# Minibinder mutations against L-fucose mutarotase

The target was L-fucose mutarotase.

Target sequence: MLKGIPTRIGSDLLKALADMGHGDLIIIADDFYPPITKTPGGVSIQAKGNTAAEMIEDILKLMPLDVDYCEHPVEYMVPDQDAGVSMDRPKVWDDAVEAVVRNGYAPKIVGEIERTKFYEKAGKAYVTVCTSERQPYGCFILQKGVL

Starting binder: GKFRFSSSSSSRVEAILRAMMRVLEELIKELEKNPDDEKAREEIEKKFEKLLEDFEEFVKSLSEEDKEEALMWFGFAIFLVKRALKEHEKRRSQ

Here is the predicted structure of the unmutated complex.
Amino acid sequence: MLKGIPTRIGSDLLKALADMGHGDLIIIADDFYPPITKTPGGVSIQAKGNTAAEMIEDILKLMPLDVDYCEHPVEYMVPDQDAGVSMDRPKVWDDAVEAVVRNGYAPKIVGEIERTKFYEKAGKAYVTVCTSERQPYGCFILQKGVL
Amino acid sequence: GKFRFSSSSSSRVEAILRAMMRVLEELIKELEKNPDDEKAREEIEKKFEKLLEDFEEFVKSLSEEDKEEALMWFGFAIFLVKRALKEHEKRRSQ
């Protein structure tokens, strides 16, 4: 274990975070997410045993968010407007907002992105982190910024 | 089948306010755990300042409908921070 590196951040994820450039995307995926078909040519990293919010919390200790050039450098997946999904607001979205705020960011930087557009944007991601998150729509796109 | 998001914008606003309050409460607990650590106190005070700034900015961004309740949450947040700092200073002076 290294000083200053959260325990949930394995060596493969640490390398991926270091290799990402300004504006690159990382996907925090729930247990049901198909990383191969959604991010062809990207890197898939296994973080099973962790929730999405836990991974976000620890990633943000190391990776700056693109608050200067992106309105919503954190986005959670929501149902498409015309999809007819009827569900309560998933707690995982609120847990992610807490993680963002705890890491010193304003909550306004967290936005929503419809499922169809999420997958389109995810096609450009550098890395997908596959968690054990089981809450519905517990998928996120984070955009790396600069220090 | 078709899916329809059932959460309202008011529900999102309340969720954000609660998240900010929970983070604020966690900082207060952290301050209470370190009564004699001046560097820890200074770091927590900076976090209080940033959190209250972000809280105020969020409230200012809200519609008139949501703003009245959010201002009450903000006022309570300010009260909690002032009380926590006062209690911390009182323990140090004794």
């Amino acid at each position: 274990m290294l000083k200053g590196i959260p325990t949930r951040i394995g060596s493969d994820l640490l390398k991926a975070l270091a290799d990402m450039g300004h504006g690159d995307l990382i996907i925090i995926a729930d247990d049901f997410y198909p990383p191969i078909t959604k991010t062809p040519g990207g890197v898939s990293i296994q973080a099973k045993g962790n929730t999405a919010a836990e991974m976000i919390e620890d990633i943000l200790k190391l990776m700056p968010l693109d608050v200067d050039y992106c309105e919503h450098p954190v986005e959670y997946m929501v149902p498409d407007q015309d999809a007819g999904v009827s569900m309560d607001r998933p707690k995982v979205w609120d847990d992610a907002v807490e993680a963002v705020v705890r890491n010193g960011y304003a909550p306004k930087i967290v936005g929503e992105i419809e499922r169809t557009k999420f997958y389109e944007k995810a096609g450009k991601a550098y890395v997908t982190v596959c968690t054990s998150e089981r809450q519905p729509y517990g998928c996120f796109i984070l955009q790396k910024g600069v220090l | 089948g078709k899916f329809r998001f059932s959460s309202s914008s008011s529900s999102r606003v309340e969720a954000i306010l609660r998240a900010m309050m929970r983070v604020l409460e966690e900082l207060i607990k952290e301050l209470e755990k370190n009564p004699d650590d001046e560097k820890a106190r200074e770091e927590i005070e900076k976090k209080f300042e940033k959190l209250l700034e972000d809280f105020e900015e969020f409230v200012k961004s809200l519609s008139e409908e949501d703003k009245e309740e959010a201002l009450m949450w903000f006022g309570f947040a300010i009260f909690l921070v002032k009380r926590a700092l006062k209690e911390h200073e009182k323990r140090r002076s004794q």

All structures and binding effects here were computed rather than measured, so however reasonable they look, they remain predictions.

## The N-terminal loop and first helix

The first candidate, p.Phe3Tyr + p.Met20Leu, had a much weaker modelled interaction than the starting design. Binder Phe3, in the N-terminal loop, had no stable contact, while Met20, in the first helix, rested on target Pro107. No reliable bound structure emerged, and neither mutation could be blamed alone.

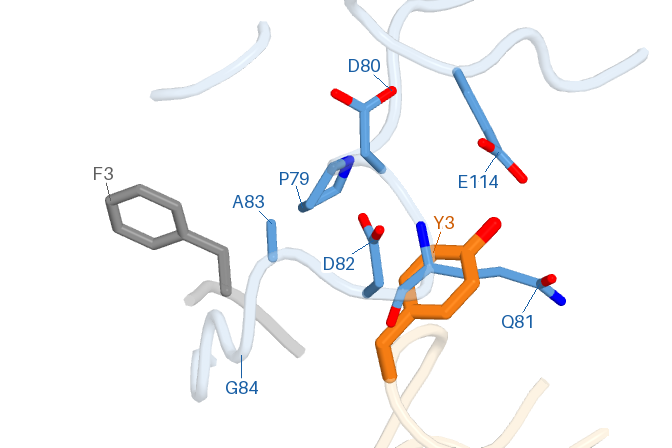
p.Phe3Tyr overlaid on the earlier pose, with the old side chain gray, the new one orange, and target residues including Pro79 and Gln81 blue. Dashes in these pictures mark polar contacts in a single prediction; the text follows the consensus of the predictions, so the two can differ.

With p.Phe3Asn + p.Arg4Ser, the modelled interaction also weakened sharply. Binder Arg4 had only grazed target Gln81, Gly84, Val85 and Ser86. Such light contacts did not explain why the binder's placement became uncertain.

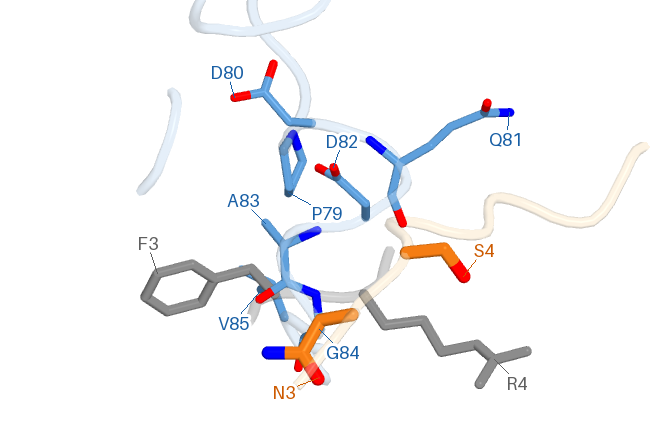
p.Phe3Asn + p.Arg4Ser overlaid on the earlier pose beside target Pro79 through Val85.

p.Ala19Gly made the modelled interaction far weaker. Binder Ala19 had lain against target Glu98, and the mutant found no dependable pose. Glycine removes the methyl group and favors helices less, either of which may have mattered.

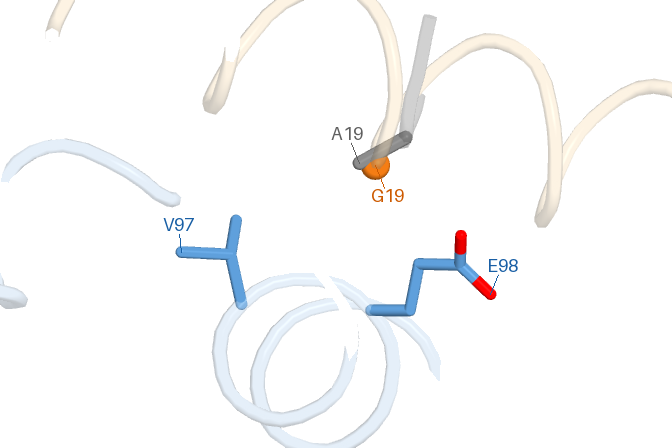
p.Ala19Gly on the earlier pose, near target Val97 and Glu98.

A large drop in modelled strength followed p.Met20Gln, and docking became unreliable. Glutamine is close to methionine in size, but its polar amide probably made a poor partner for the nonpolar ring of target Pro107.

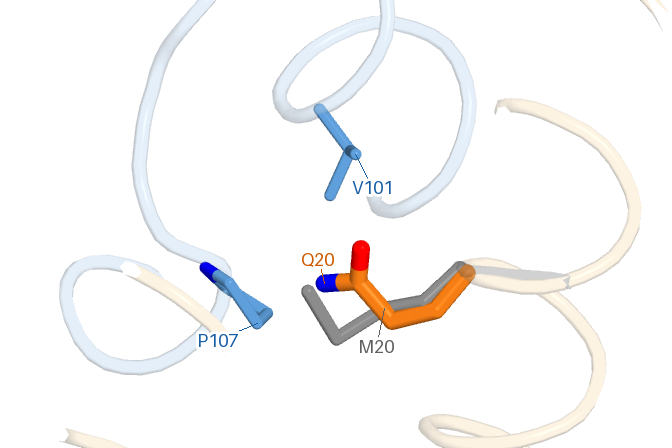
p.Met20Gln on the earlier pose, near target Val101 and Pro107.

p.Arg12Met left the modelled interaction much weaker. Binder Arg12, in the first helix, had hydrogen-bonded to the backbone of target Val110 and leaned on target Arg89 despite their shared charge. Methionine removed that repulsion but also the hydrogen-bond donor, which may be why no convincing complex formed.

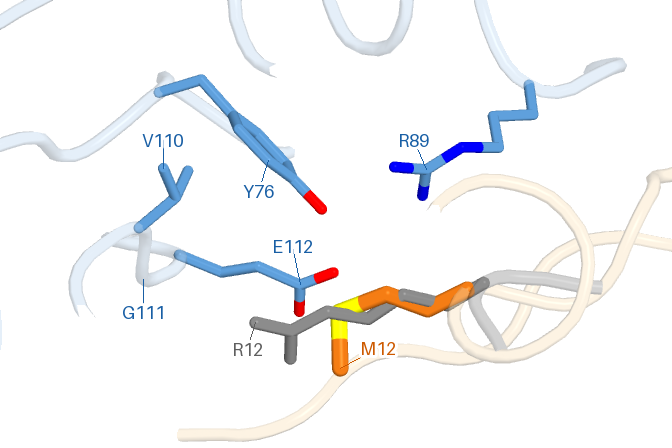
p.Arg12Met with target Arg89, Val110 and Glu112.

For p.Glu26Ala, the modelled interaction was again far weaker. Further along the helix, binder Glu26 had formed a salt bridge with target Arg102 while lying near the like-charged Glu98. The mutant could not be placed reliably, suggesting that the bridge was worth more than the repulsion cost.

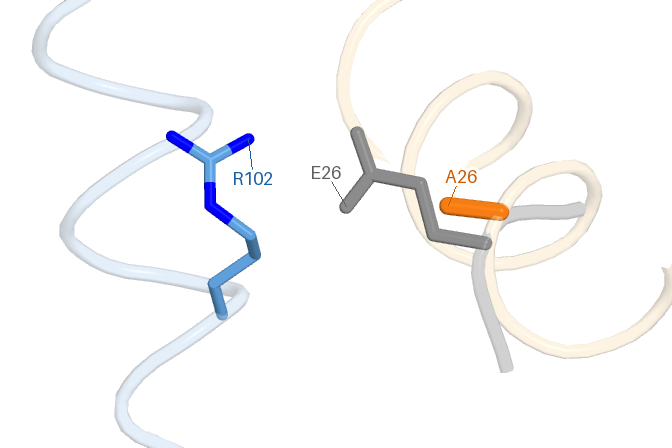
p.Glu26Ala with target Arg102.

Pairing p.Phe5Pro + p.Glu57His weakened the modelled interaction greatly. Binder Phe5 had covered target Pro79 and Trp93, and Glu57, in the second helix, had packed against target Lys108 and formed a salt bridge with it. An aromatic ring and a negative charge went together, so the resulting uncertain pose could not be traced to either.

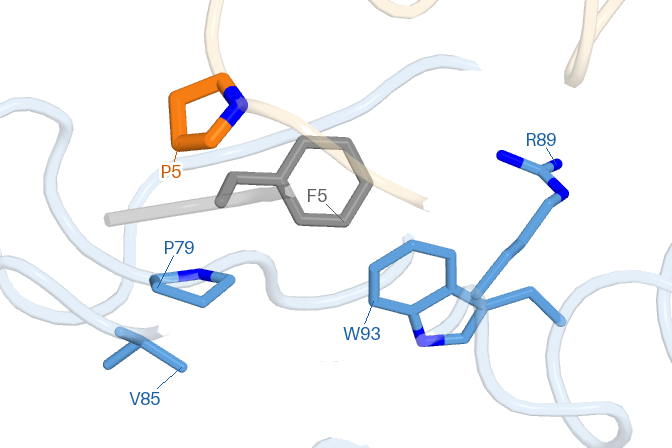
p.Phe5Pro on the earlier pose, near target Pro79 and Trp93.

The modelled interaction became much weaker with p.Ala19His, which gave no trustworthy pose. A bulky, polar ring may have fitted badly where alanine had met the target helix at Glu98.

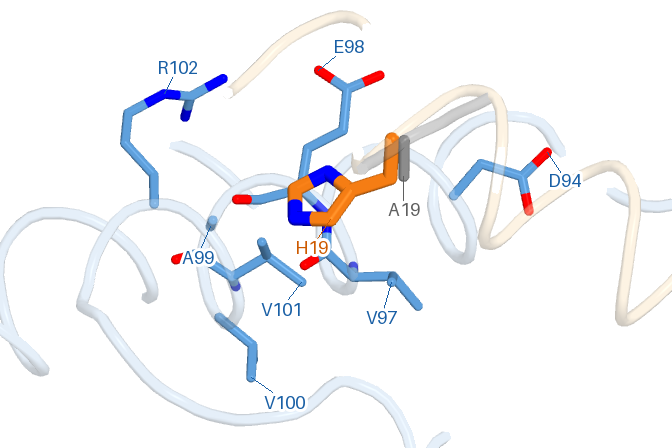
p.Ala19His on the earlier pose, beside target Asp94, Val97, Glu98 and Val101.

p.Arg12Lys made the modelled interaction far stronger and became the incumbent. Binder Lys12 still lay against target Arg89 but traded the Val110 backbone hydrogen bond for a salt bridge with target Glu112. Binder Ala15 also moved its contact from Arg89 to target Asp94. Lysine kept the charge that methionine lacked and apparently presented it to the acid better than arginine had.

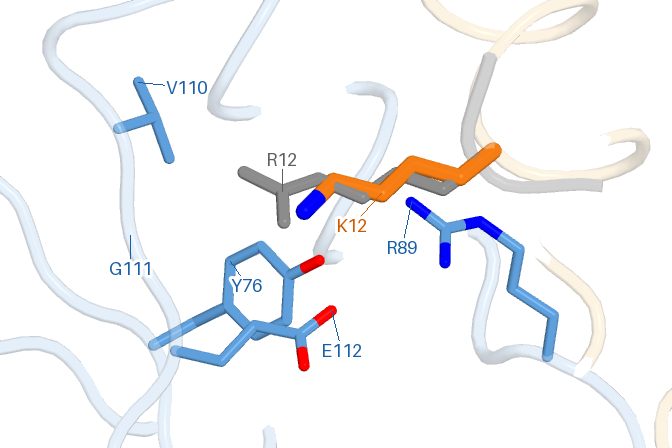
p.Arg12Lys with target Arg89, Val110 and Glu112.

## Both helices and the adjoining loop

Against this incumbent, p.Arg4Lys + p.Asp54Asn was much weaker in its modelled interaction. Binder position 4 lost its faint contact with the target. In the second helix, Asn54 kept aspartate's contact with target Ala106 and added hydrogen bonds to the backbone of target Gly104 and Tyr105.

However, the binder shifted. Its Phe58 reached target Pro107, its Lys50 merely touched Gly104 instead of hydrogen-bonding to it, and its Ala15 left Asp94. The new hydrogen bonds evidently did not make up for the other changes.

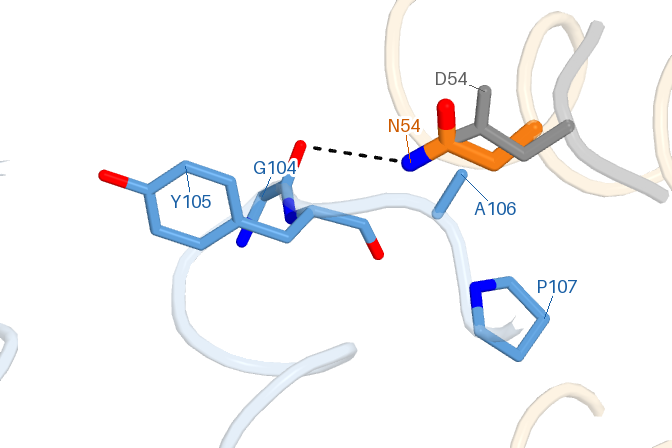
p.Asp54Asn with target Gly104, Tyr105 and Ala106.

p.Lys12Tyr cost much of the modelled strength. Tyrosine hydrogen-bonded to the target Val110 backbone, as arginine had, but gave up the Arg89 contact and the Glu112 salt bridge. Binder Ala15 returned to Arg89, Ala19 left Glu98, and both Ile16 and Ala19 met target Val97. Losing the charge pair was the likeliest cause.

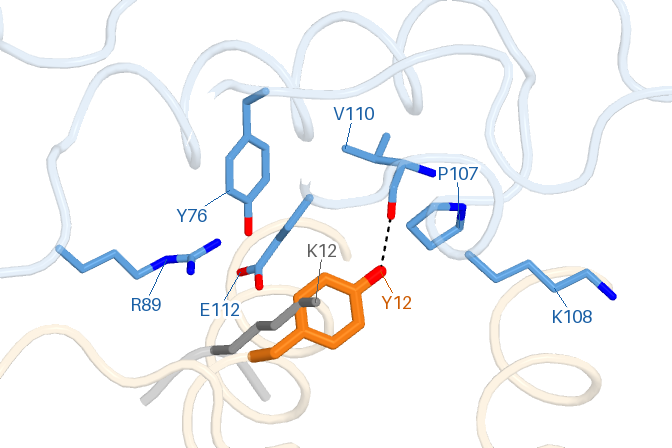
p.Lys12Tyr with target Arg89, Val110 and Glu112.

With p.Phe5Arg, the modelled interaction got weaker. Phenylalanine had lain on target Pro79 and Trp93, whereas arginine held no lasting contact. The likely cost was leaving that nonpolar patch uncovered.

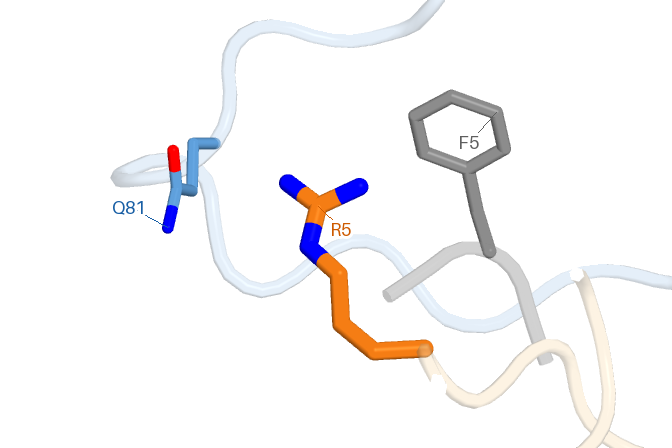
p.Phe5Arg near target Gln81, with the old binder overlaid on the new pose.

A far weaker modelled interaction came from p.Leu51Lys + p.Asp54Gln. In the binder's second helix, Leu51 had just brushed target Val101 and Asp54 had rested on target Ala106. No well-defined complex resulted. Charging a hydrophobic position might have disturbed the binder's own packing, but the two mutations were not separated.

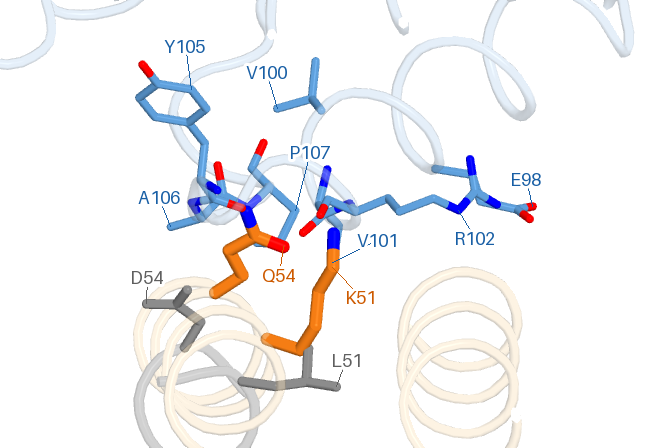
p.Leu51Lys + p.Asp54Gln on the earlier pose, near target Val101 and Ala106.

p.Lys2Asn + p.Glu26Tyr also weakened the modelled interaction severely, leaving the pose in doubt. Binder Lys2 had no regular target partner, while tyrosine could not replace Glu26's salt bridge to target Arg102. That agreed with the alanine result, although the Lys2 mutation might have contributed.

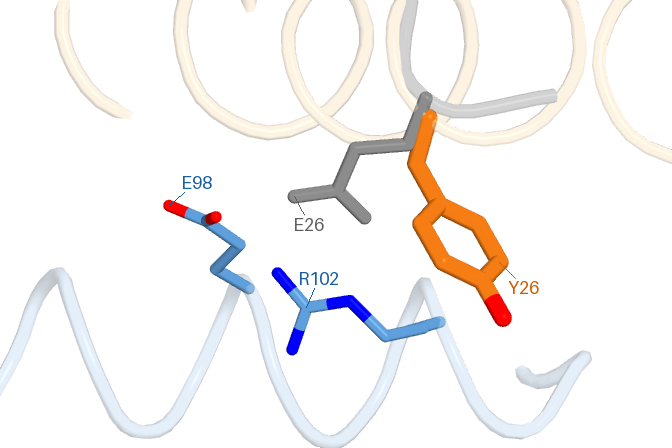
p.Glu26Tyr on the earlier pose, near target Glu98 and Arg102.

The modelled interaction grew stronger with p.Ala19Val + p.Leu27Phe, and both mutations were carried into the new incumbent. Binder Val19 touched target Asp94, Val97 and Glu98, where alanine had reached only Glu98. Binder Phe27 skimmed target Arg102, whereas leucine had no steady contact. Binder Ala15 left Asp94, and Arg22 stopped packing against Glu98 but kept its salt bridge to it.

Valine plausibly filled space that glycine and alanine left empty, without histidine's bulk or polarity, though its contribution was not isolated.

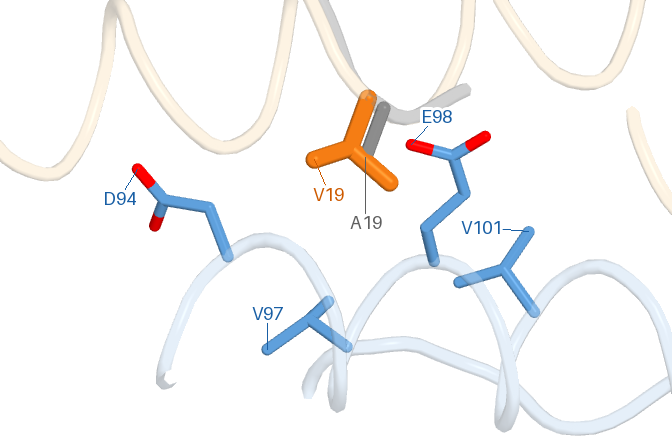
p.Ala19Val with target Asp94, Val97, Glu98 and Val101.

## The loops and the start of the first helix

p.Asp36Gly left the modelled interaction essentially unchanged, so the incumbent stayed. This loop between binder helices held no target contact at position 36 with either residue.

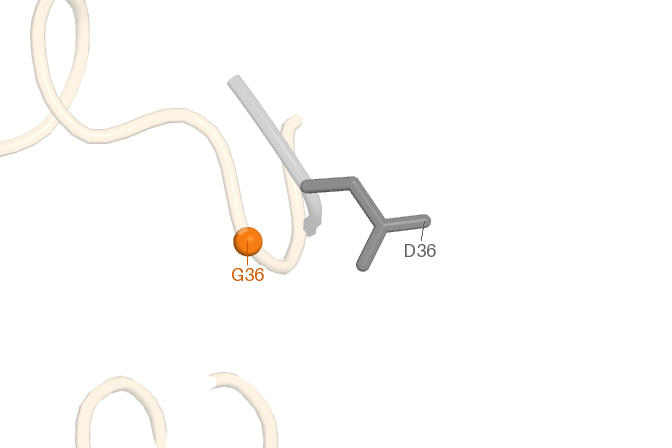
p.Asp36Gly, with no target residue close enough to draw.

For p.Phe3Tyr + p.Phe5Pro, modelled strength was about level, and the pair was not kept. In the incumbent, binder Phe3 now rested on target Pro79 and Met87, and Phe5 on Val78, Pro79 and Trp93. Pro5 lost those contacts, but Tyr3 lay against target Val78, Met87 and Trp93 and hydrogen-bonded to Glu112. One aromatic residue seemed to stand in for the other, a compensation not seen with Arg5.

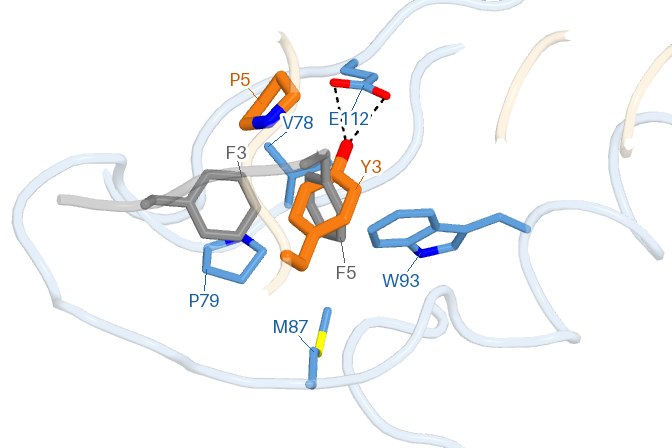
p.Phe3Tyr + p.Phe5Pro near target Val78, Met87, Trp93 and Glu112, with the old binder overlaid on the new pose.

The double reversion p.Lys12Arg + p.Val19Ala made the modelled interaction much weaker. Binder Arg12 regained the Val110 backbone hydrogen bond and touched target Glu112 without a salt bridge. Ala19 reached only target Val97, although binder Arg22 and Val23 gained packing against Glu98. Phe27 was therefore not enough to sustain the earlier gains.

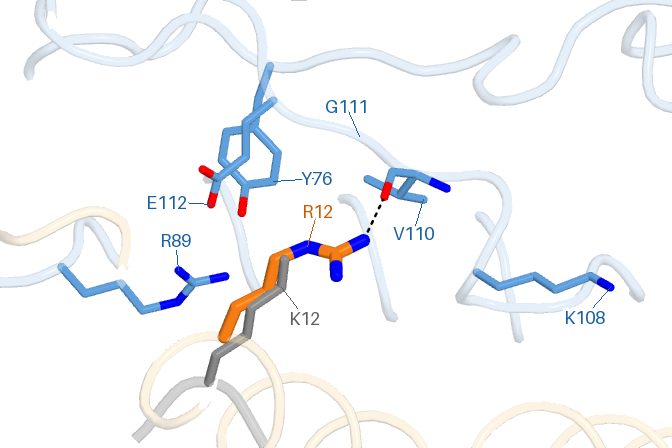
p.Lys12Arg with target Arg89, Val110 and Glu112.

## What the predictions favored

The best design carried p.Arg12Lys + p.Ala19Val + p.Leu27Phe. Its modelled interaction was far stronger than the starting binder's, and its interface was predicted with confidence.

Final binder: GKFRFSSSSSSKVEAILRVMMRVLEEFIKELEKNPDDEKAREEIEKKFEKLLEDFEEFVKSLSEEDKEEALMWFGFAIFLVKRALKEHEKRRSQ

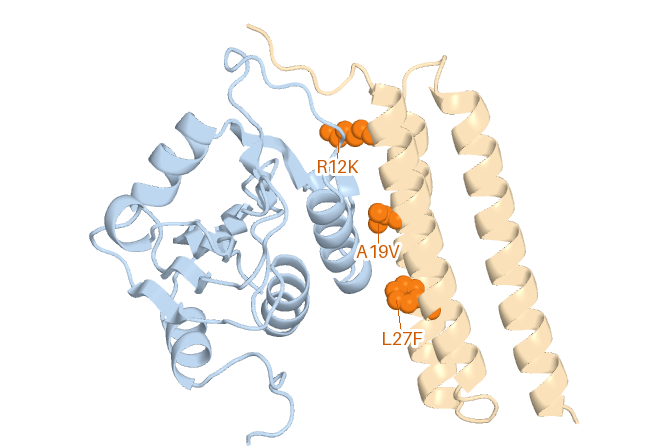
The final complex, with the target pale blue, the binder pale orange and the changed side chains as orange spheres.

The predictions favored a nonpolar helix face flanked by charge pairs. On the binder, that meant a compact hydrophobic residue at 19 against target Asp94, Val97 and Glu98, with Ile16 and Met20 on Pro107 and Val23 on Val101 and Arg102. Position 12 did best as lysine, paired with target Glu112, and position 26 as glutamate, paired with Arg102. Binder Arg22 and Glu57 also bridged to target Glu98 and Lys108, though neither was tested alone. The target patch around Trp93 favored an aromatic ring from binder position 5 or 3.

The predictions argued against glycine or histidine at 19, a polar amide at 20, uncharged residues at 12 or 26, and removing Phe5 without another ring to take its place. Binder Asp54 looked best retained, though it was only ever mutated alongside another residue.